Researcher: A glycine near the start of a helix offers its backbone to a nanobody at this site. The target is an SCP2 domain-containing protein from Actinomycetota.

Target sequence: MSPGSGSESVAEPSGITALIDGLVRQNLRRDPTRRLLRADVVTIEAVDADVSVSILPSDGGIAVVDGRDPGARVVVSASSTKLLELAGAPLRFGLPDVFSRAGRAVIGDLLARRIRVRGLVRHLGTVRRLTVLLSAR

Starting nanobody: QVQLQESGGGLVQPGGSLRLSCAASGSISSFLAMGWYRQPPGKQREWVATIFADGLELYADSVKGRFAISRDNAKNTVYLQMNDLKPEDTAVYYCNAIGKKGSSWGQGTQVTVSS

This is the structural model for those sequences.
């Protein structure tokens, strides 16, 4: 089955979905407290690649699936480069560290809307947990 | 769209080395990322390593320090150097390219690490 061809296929995830799944599994093994809460349904949109990935809490931890989830309480939309920069940014209290150049660059991208986060204010806890879960650090 | 062709798999003894290649039918410099995944017998496909367009490399913990991903844009090829191979590295290895219209998978190459 071709990656990215279907909606709810779990047998052959897209390359972006597989990468995020791998990072999530690795981060949970390193630190089980990097978990999401039950209501933390999140979609990530790589707008330049026209690809979406959803992250869903499940019984076995966290499910990472192709596509958007209409129930996502947080949606992160950015170019692939900006998403990578976000994943690599140093964190302080689960958010980009303003005392670092990389953290300030992410904050600037949020203010300039190069990174868009639907639900940032209403669901800040979800955003913090997501940022920690997907951090490459 | 883009077609990917893996090569370099084979049978190797524990502690040995192999170099996998993934040749693309088009330019790889336009992709966001290229990476390697593997499917051990009877298990789910798992992520191994990714190289991004800006040169950043990420590795699964199980292979970090033993595997090295690299690319040659002139040859439109991504490589996976696998050193200190262990029986648990036995799997079909797949190449994936992530680009503007989603991703493309190769057909896979078998790596078997066996005494």
């Amino acid at each position: 089955m071709s990656p990215g061809s279907g909606s709810e296929s779990v047998a052959e995830p897209s390359g972006i979905t597989a990468l995020i799944d791998g990072l999530v599994r690795q981060n949970l093994r390193r630190d089980p407290t990097r978990r999401l809460l039950r209501a933390d349904v999140v979609t990530i949109e790589a707008v330049d690649a026209d690809v979406s990935v959803s992250i869903l809490p499940s019984d076995g931890g966290i499910a990472v699936v192709d596509g958007r989830d209409p129930g996502a309480r947080v949606v992160v939309s950015a170019s692939s480069t900006k998403l990578l920069e976000l994943a690599g940014a140093p964190l302080r209290f689960g958010l980009p560290d303003v005392f670092s150049r990389a953290g300030r660059a992410v904050i600037g991208d949020l203010l300039a809307r190069r990174i868009r986060v639907r639900g940032l204010v209403r669901h800040l806890g979800t955003v913090r947990r997501l940022t920690v879960l997907l951090s490459a650090r | 769209q883009v077609q990917l062709q893996e090569s370099g798999g084979g049978l190797v003894q524990p502690g040995g080395s192999l170099r996998l290649s993934c040749a693309a039918s088009g330019s790889i410099s336009s992709f966001l990322a290229m990476g390697w995944y593997r499917q051990p017998p009877g298990k789910q496909r798992e992520w191994v390593a990714t190289i991004f367009a800006d040169g950043l490399e990420l590795y699964a913990d199980s292979v970090k320090g033993r595997f090295a991903i690299s690319r040659d844009n002139a040859k439109n090829t991504v490589y996976l150097q696998m050193n200190d191979l262990k029986p648990e590295d036995t799997a079909v290895y797949y190449c994936n390219a992530i680009g503007k219209k989603g991703s493309s998978w190769g057909q896979g190459t078998q790596v078997t690490v066996s005494s």

Modeller: Structures and binding changes alike reflect a prediction model's assessment of each variant, not measurements. Numbering is sequential along each chain, with no antibody scheme, and replacements are always in the binder.

Researcher: What does p.Ile98Trp + p.Lys100Met + p.Ser103Met do in CDR3?

Modeller: Ile98 rests against target Gly15 and Ile16, Lys100 grazes target residues 48 to 50, and Ser103 hydrogen-bonds to the Gly15 backbone. The calculation disfavors the variant. No reliable pose emerges, so the cause is unclear.

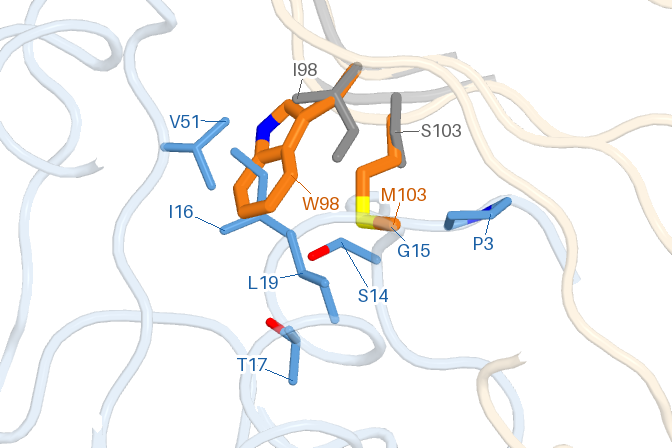
The replacements p.Ile98Trp + p.Ser103Met are overlaid on the earlier pose near target Gly15 and Ile16, with old side chains gray, new ones orange and target residues blue. In every panel, a dashed line is a polar contact in that particular model; the text counts only contacts that most of the models share.

Researcher: And p.Ile98Lys alone?

Modeller: This changes only the side chain against target Gly15 and Ile16, and is strongly disfavored. The binder cannot be placed with confidence, but a charge probably suits this nonpolar spot poorly.

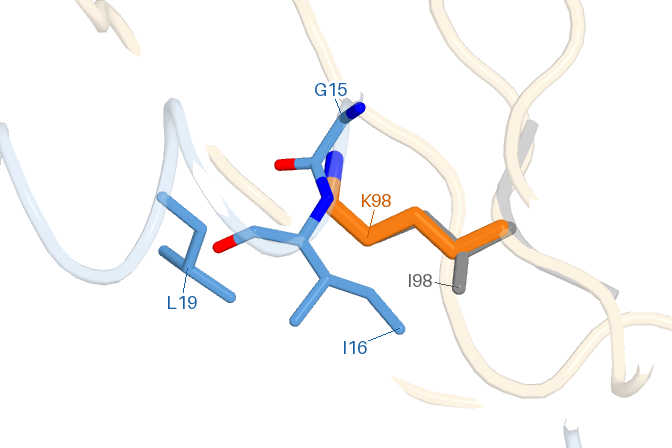
Here p.Ile98Lys is laid onto the earlier pose beside target Gly15, Ile16 and Leu19.

Researcher: What about p.Gly102Ser + p.Ser103Ala?

Modeller: Gly102 skims target Ala49 and Val51, while Ser103 bonds to target Gly15. The pair is strongly disfavored and yields no dependable pose. Losing the Ser103 hydroxyl may matter, though that change is not isolated.

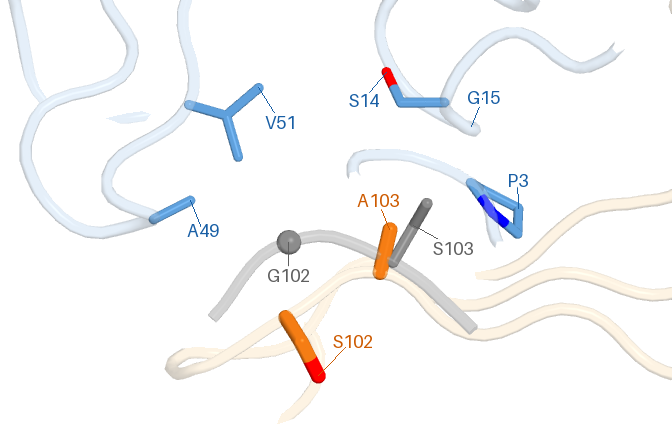
The earlier pose carries p.Gly102Ser + p.Ser103Ala near target Gly15, Ala49 and Val51.

Researcher: How does p.Leu56Gln fare in CDR2?

Modeller: Leu56 lies against target Leu84. The calculation strongly favors this variant, which becomes the current lead. Gln56 has no consistent partner, and binder Tyr37 shifts its hydrogen bond from the backbone of target Gly15 to that of Leu19. These contacts do not readily explain the gain.

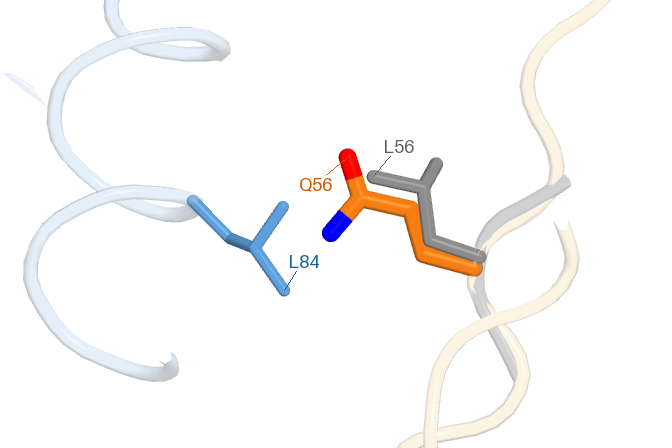
The replacement p.Leu56Gln appears with target Leu84.

Researcher: And p.Leu32Arg in CDR1?

Modeller: Leu32 touches target Asp48, Ala49 and Ser80. The replacement is disfavored. Arg32 forms a salt bridge with Asp48 but leaves the others, and binder Phe52 and Trp105 lose packing on target Leu19 and Ala18. The charge pair apparently fails to repay the lost fit.

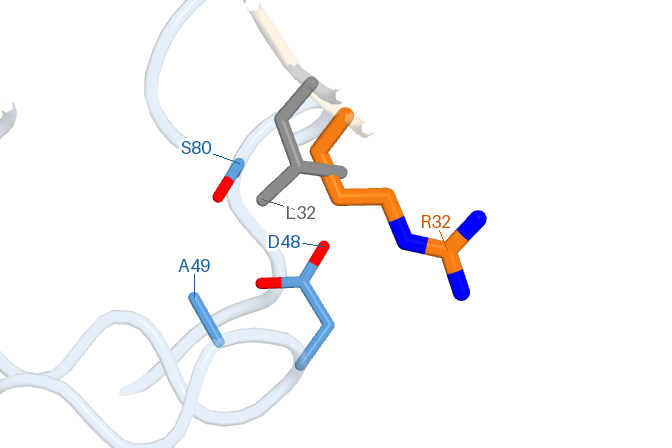
Target Asp48, Ala49 and Ser80 are drawn with p.Leu32Arg.

Researcher: What happens with p.Phe52Ile + p.Asn96Arg + p.Ile98Leu?

Modeller: Phe52 covers target Leu19 and Leu84, Asn96 brushes target Gly15, and Ile98 meets target Gly15 and Ile16. The calculation strongly disfavors the set, leaving the pose uncertain. Arginine might crowd the helix, but any of the replacements could be responsible.

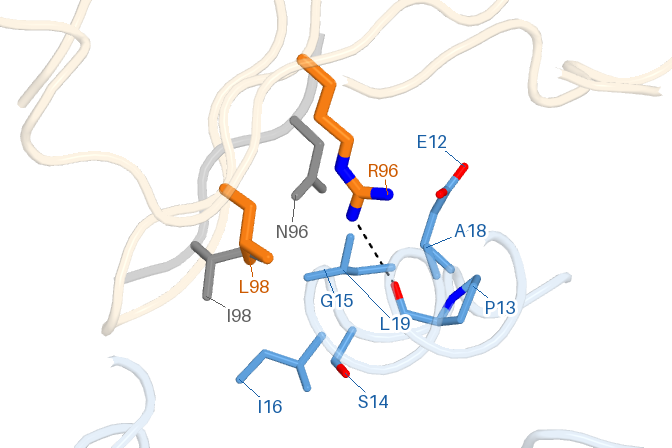
The replacements p.Asn96Arg + p.Ile98Leu appear near target Gly15, Ile16 and Ala18.

Researcher: And p.Thr50Asn + p.Phe52Tyr + p.Ser103Asn?

Modeller: Thr50 and Phe52 share target Leu19, with Phe52 also reaching target Leu84, and Ser103 engages target Ser14 and Gly15. This variant is strongly disfavored too. Without a trustworthy pose, a poor fit of larger polar groups beside the leucines is only a guess.

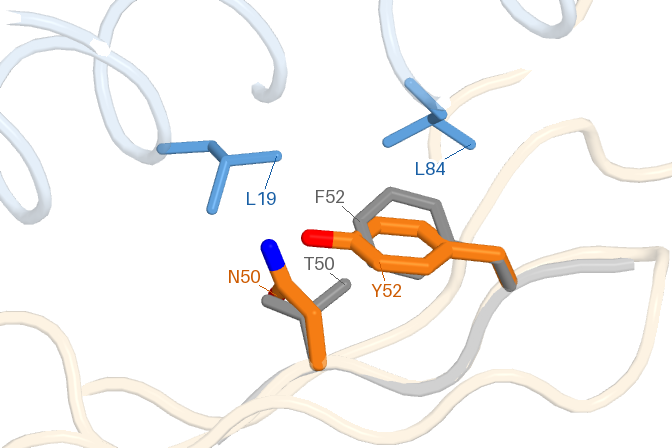
Here p.Thr50Asn + p.Phe52Tyr is superimposed on the earlier pose by target Leu19 and Leu84.

Researcher: What about p.Gly99Leu + p.Gly102Ser + p.Ser103Glu?

Modeller: Gly99 grazes target Ala49, Gly102 has no regular partner, and Ser103 touches target Ser14 and bonds to Gly15. The variant is favored and becomes the current lead. Glu103 keeps the serine's contacts, while Leu99 and Ser102 only skim the target loop around Ala49. Binder Tyr37 returns to Gly15, and binder Arg45 meets target Glu12. Replacing glycines may stiffen CDR3, though no single replacement can take the credit.

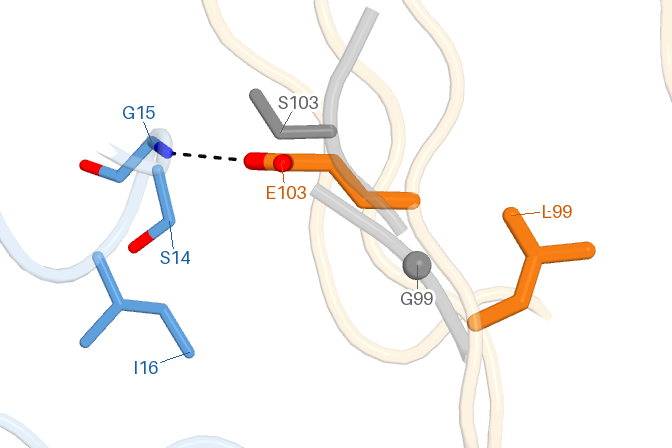
The replacements p.Gly99Leu + p.Ser103Glu are shown with target Ser14, Gly15 and Ile16.

Researcher: How does p.Gln56Leu + p.Lys101Leu + p.Ser102Tyr compare?

Modeller: Gln56 now touches target Leu84, Lys101 pairs backbones with target Asp48 and lies against Asp50, and Ser102 brushes target Ala49. The calculation disfavors the combination. Leu56 loses its contact, Leu101 loses the backbone bond, and Tyr102 adds little. Those losses seem to outweigh new polar contacts with target Glu12.

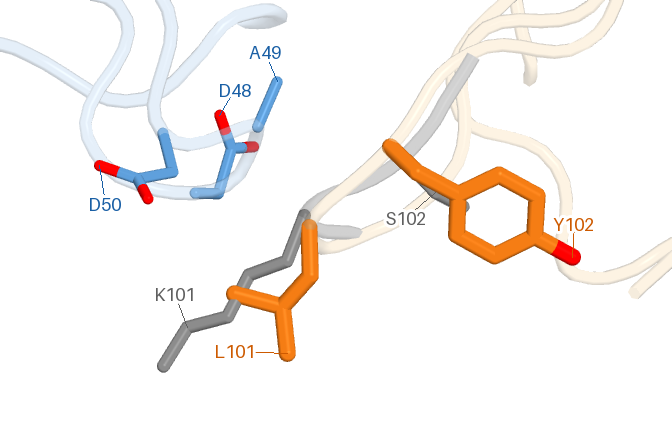
Target Asp48, Ala49 and Asp50 accompany p.Lys101Leu + p.Ser102Tyr.

Researcher: And p.Thr50Ser?

Modeller: Thr50 sits against target Leu19. The calculation is essentially indifferent, so the current lead stays. Ser50 scarcely reaches Leu19, suggesting that the threonine's methyl contributes little here.

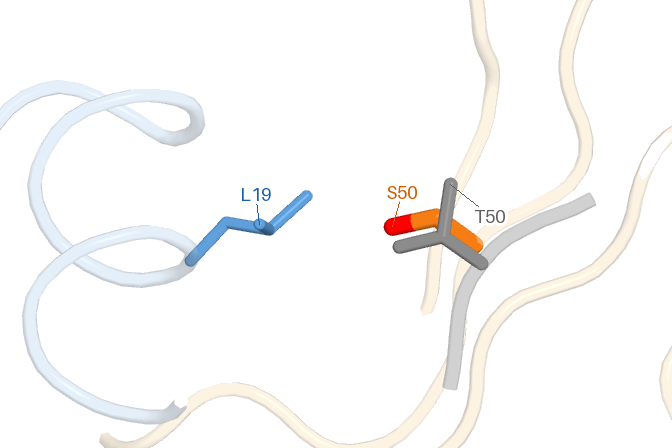
The replacement p.Thr50Ser is drawn beside target Leu19.

Researcher: What does p.Phe31Ala + p.Phe52Ser do?

Modeller: Phe31 makes no lasting contact, and Phe52 leans on target Leu84. The pair is favored and carried forward. Ala31 stays clear of the target and Ser52 only grazes Leu84. However, binder Thr50 now reaches Leu84, and binder Gln56 hydrogen-bonds to the backbone of target Leu84 and Glu85. Removing the ring at 52 plausibly lets CDR2 settle closer.

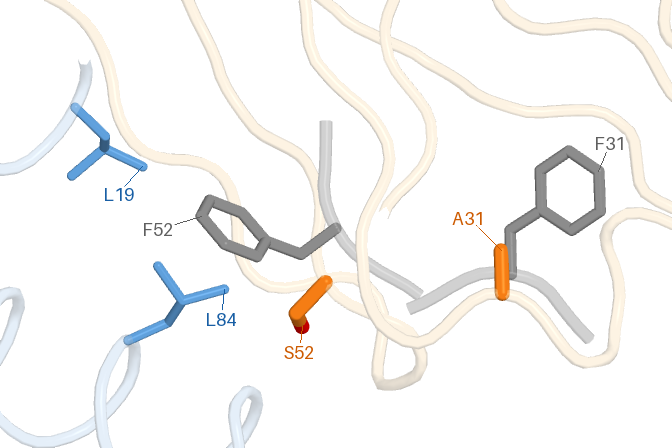
Here p.Phe31Ala + p.Phe52Ser appears with target Leu19 and Leu84.

Researcher: And p.Asp54Ser + p.Leu58Phe + p.Glu103Val?

Modeller: Asp54 sits near the like charge of target Glu85, Leu58 contacts target Leu84 and Ala136, and Glu103 holds target Ser14 and Gly15. The variant is disfavored. Ser54 removes the repulsion and Phe58 adds target Gly88, but Val103 disengages, binder Tyr37 leaves Gly15, and binder Gln56 loses its bond to Leu84. The lost backbone bonds may be the greater cost.

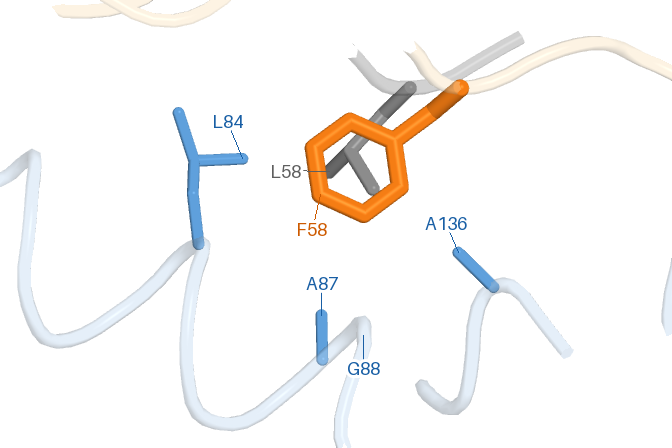
The replacement p.Leu58Phe is shown among target Leu84, Gly88 and Ala136.

Researcher: What about p.Thr50Arg?

Modeller: Thr50 spans target Leu19 and Leu84. The calculation strongly disfavors arginine. Arg50 keeps only Leu19, and binder Gln56 and Lys101 lose their bonds to the target backbone. A long, charged side chain probably cannot fit between these leucines without displacing its neighbours.

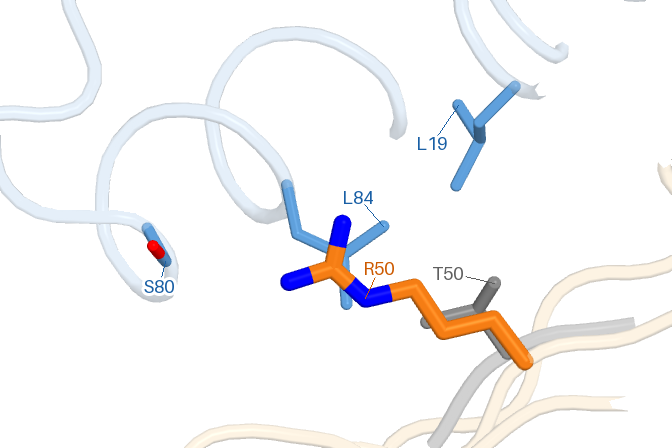
Target Leu19, Ser80 and Leu84 are drawn around p.Thr50Arg.

Researcher: How does p.Leu58Ile + p.Ile98Thr fare?

Modeller: Leu58 touches target Leu84 and Ala136, and Ile98 touches target Ile16. The result is about level, leaving the current lead in place. Ile58 keeps its partners and adds target Leu19, while Thr98 trades Ile16 for glancing contact with target Ala49 and Ser80. Both may be tolerated, or their effects may cancel.

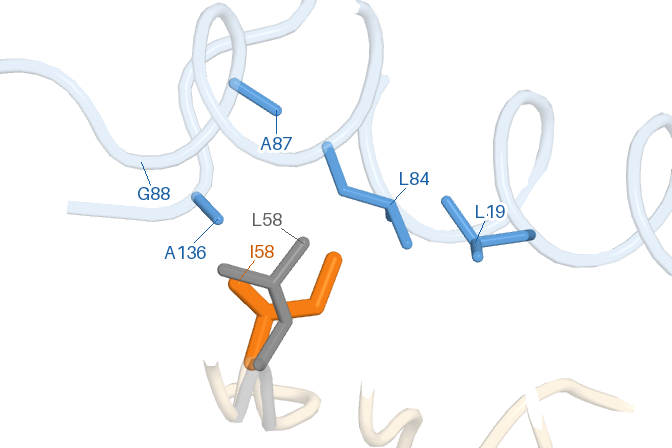
The replacement p.Leu58Ile appears with target Leu19, Leu84 and Ala136.

Researcher: And p.Leu58Gly?

Modeller: This removes the side chain lying against target Leu84 and Ala136, and it is strongly disfavored. Gly58 finds no stable contact, binder Thr50 loses Leu84, and binder Gln56 loses its backbone bonds. Nonpolar bulk at 58 seems to support the surrounding CDR2 contacts.

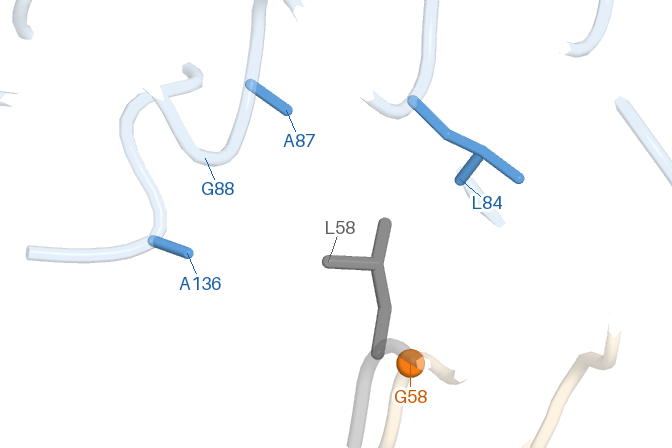
Here p.Leu58Gly is shown near target Leu84 and Ala136.

Researcher: What happens with p.Ala31Ile + p.Gln56Arg + p.Glu103Asp?

Modeller: Ala31 has no settled partner, Gln56 bonds to the backbone of target Leu84 and Glu85, and Glu103 engages target Ser14 and Gly15. The calculation disfavors the variant. Ile31 stays clear and Asp103 keeps the same contacts, while Arg56 swaps the backbone bonds for a salt bridge with Glu85 and packing on Leu84. That swap is the likeliest cause, though it is not isolated.

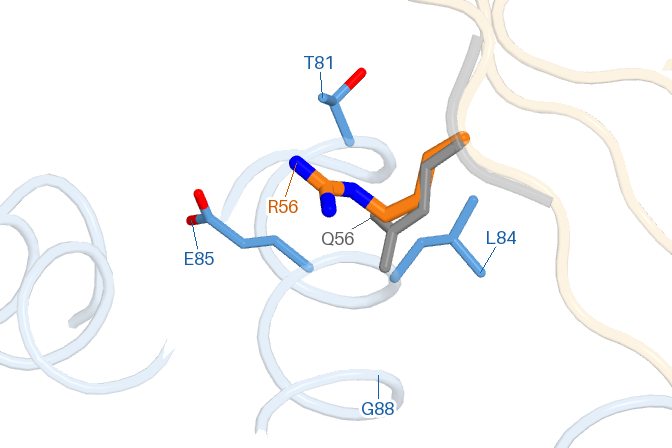
The replacement p.Gln56Arg is drawn with target Leu84 and Glu85.

Researcher: And p.Ser52Phe + p.Lys101Ile?

Modeller: Ser52 grazes target Leu84, while Lys101 pairs backbones with target Ala49 and lies against Asp50. The pair is strongly disfavored. Phe52 regains Leu84, but binder Thr50 loses that contact and binder Gln56 loses its backbone bonds. Ile101 merely brushes Ala49. This fits the idea that the ring obstructs CDR2, although either replacement could contribute.

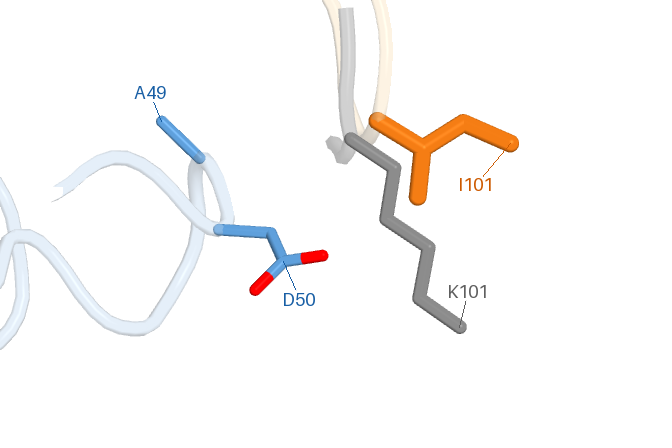
Target Ala49 and Asp50 appear beside p.Lys101Ile.

Researcher: Which design comes out best overall?

Modeller: It carries p.Phe31Ala + p.Phe52Ser + p.Leu56Gln + p.Gly99Leu + p.Gly102Ser + p.Ser103Glu. The calculation strongly favors it over the start and predicts its interface with confidence.

Final sequence: QVQLQESGGGLVQPGGSLRLSCAASGSISSALAMGWYRQPPGKQREWVATISADGQELYADSVKGRFAISRDNAKNTVYLQMNDLKPEDTAVYYCNAILKKSESWGQGTQVTVSS

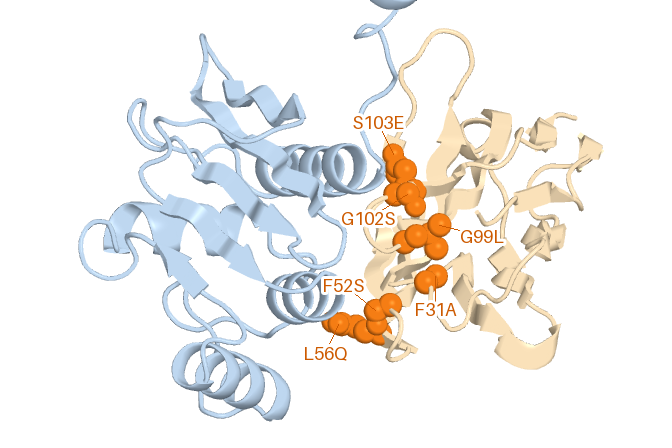
The whole final complex shows the target in pale blue and the binder in pale orange, with side chains that differ from the start as orange spheres.

Researcher: So what does this target want from a binder?

Modeller: The predictions favor close nonpolar packing bordered by hydrogen bonds to the target backbone. Around target Leu19, Leu84 and Ala136, that means threonine or serine at binder position 50, a nonpolar side chain such as leucine at 58, and probably a small residue at 52. Glutamine at 56 can then reach the backbone of target Leu84 and Glu85.

At target Gly15, the favored designs keep binder Tyr37, a hydrogen-bonding residue such as glutamate or serine at 103, and isoleucine at 98. Binder Leu32 and Lys101 hold target residues 48 to 50. Framework Trp47 covers target Leu19 and Leu23, and framework Asp61 pairs with target Arg30, though neither is varied.

The predictions argue against lysine at binder position 98, arginine at 50 and glycine at 58. They also discourage salt bridges from positions 32 or 56 that come at the expense of existing packing or backbone bonds.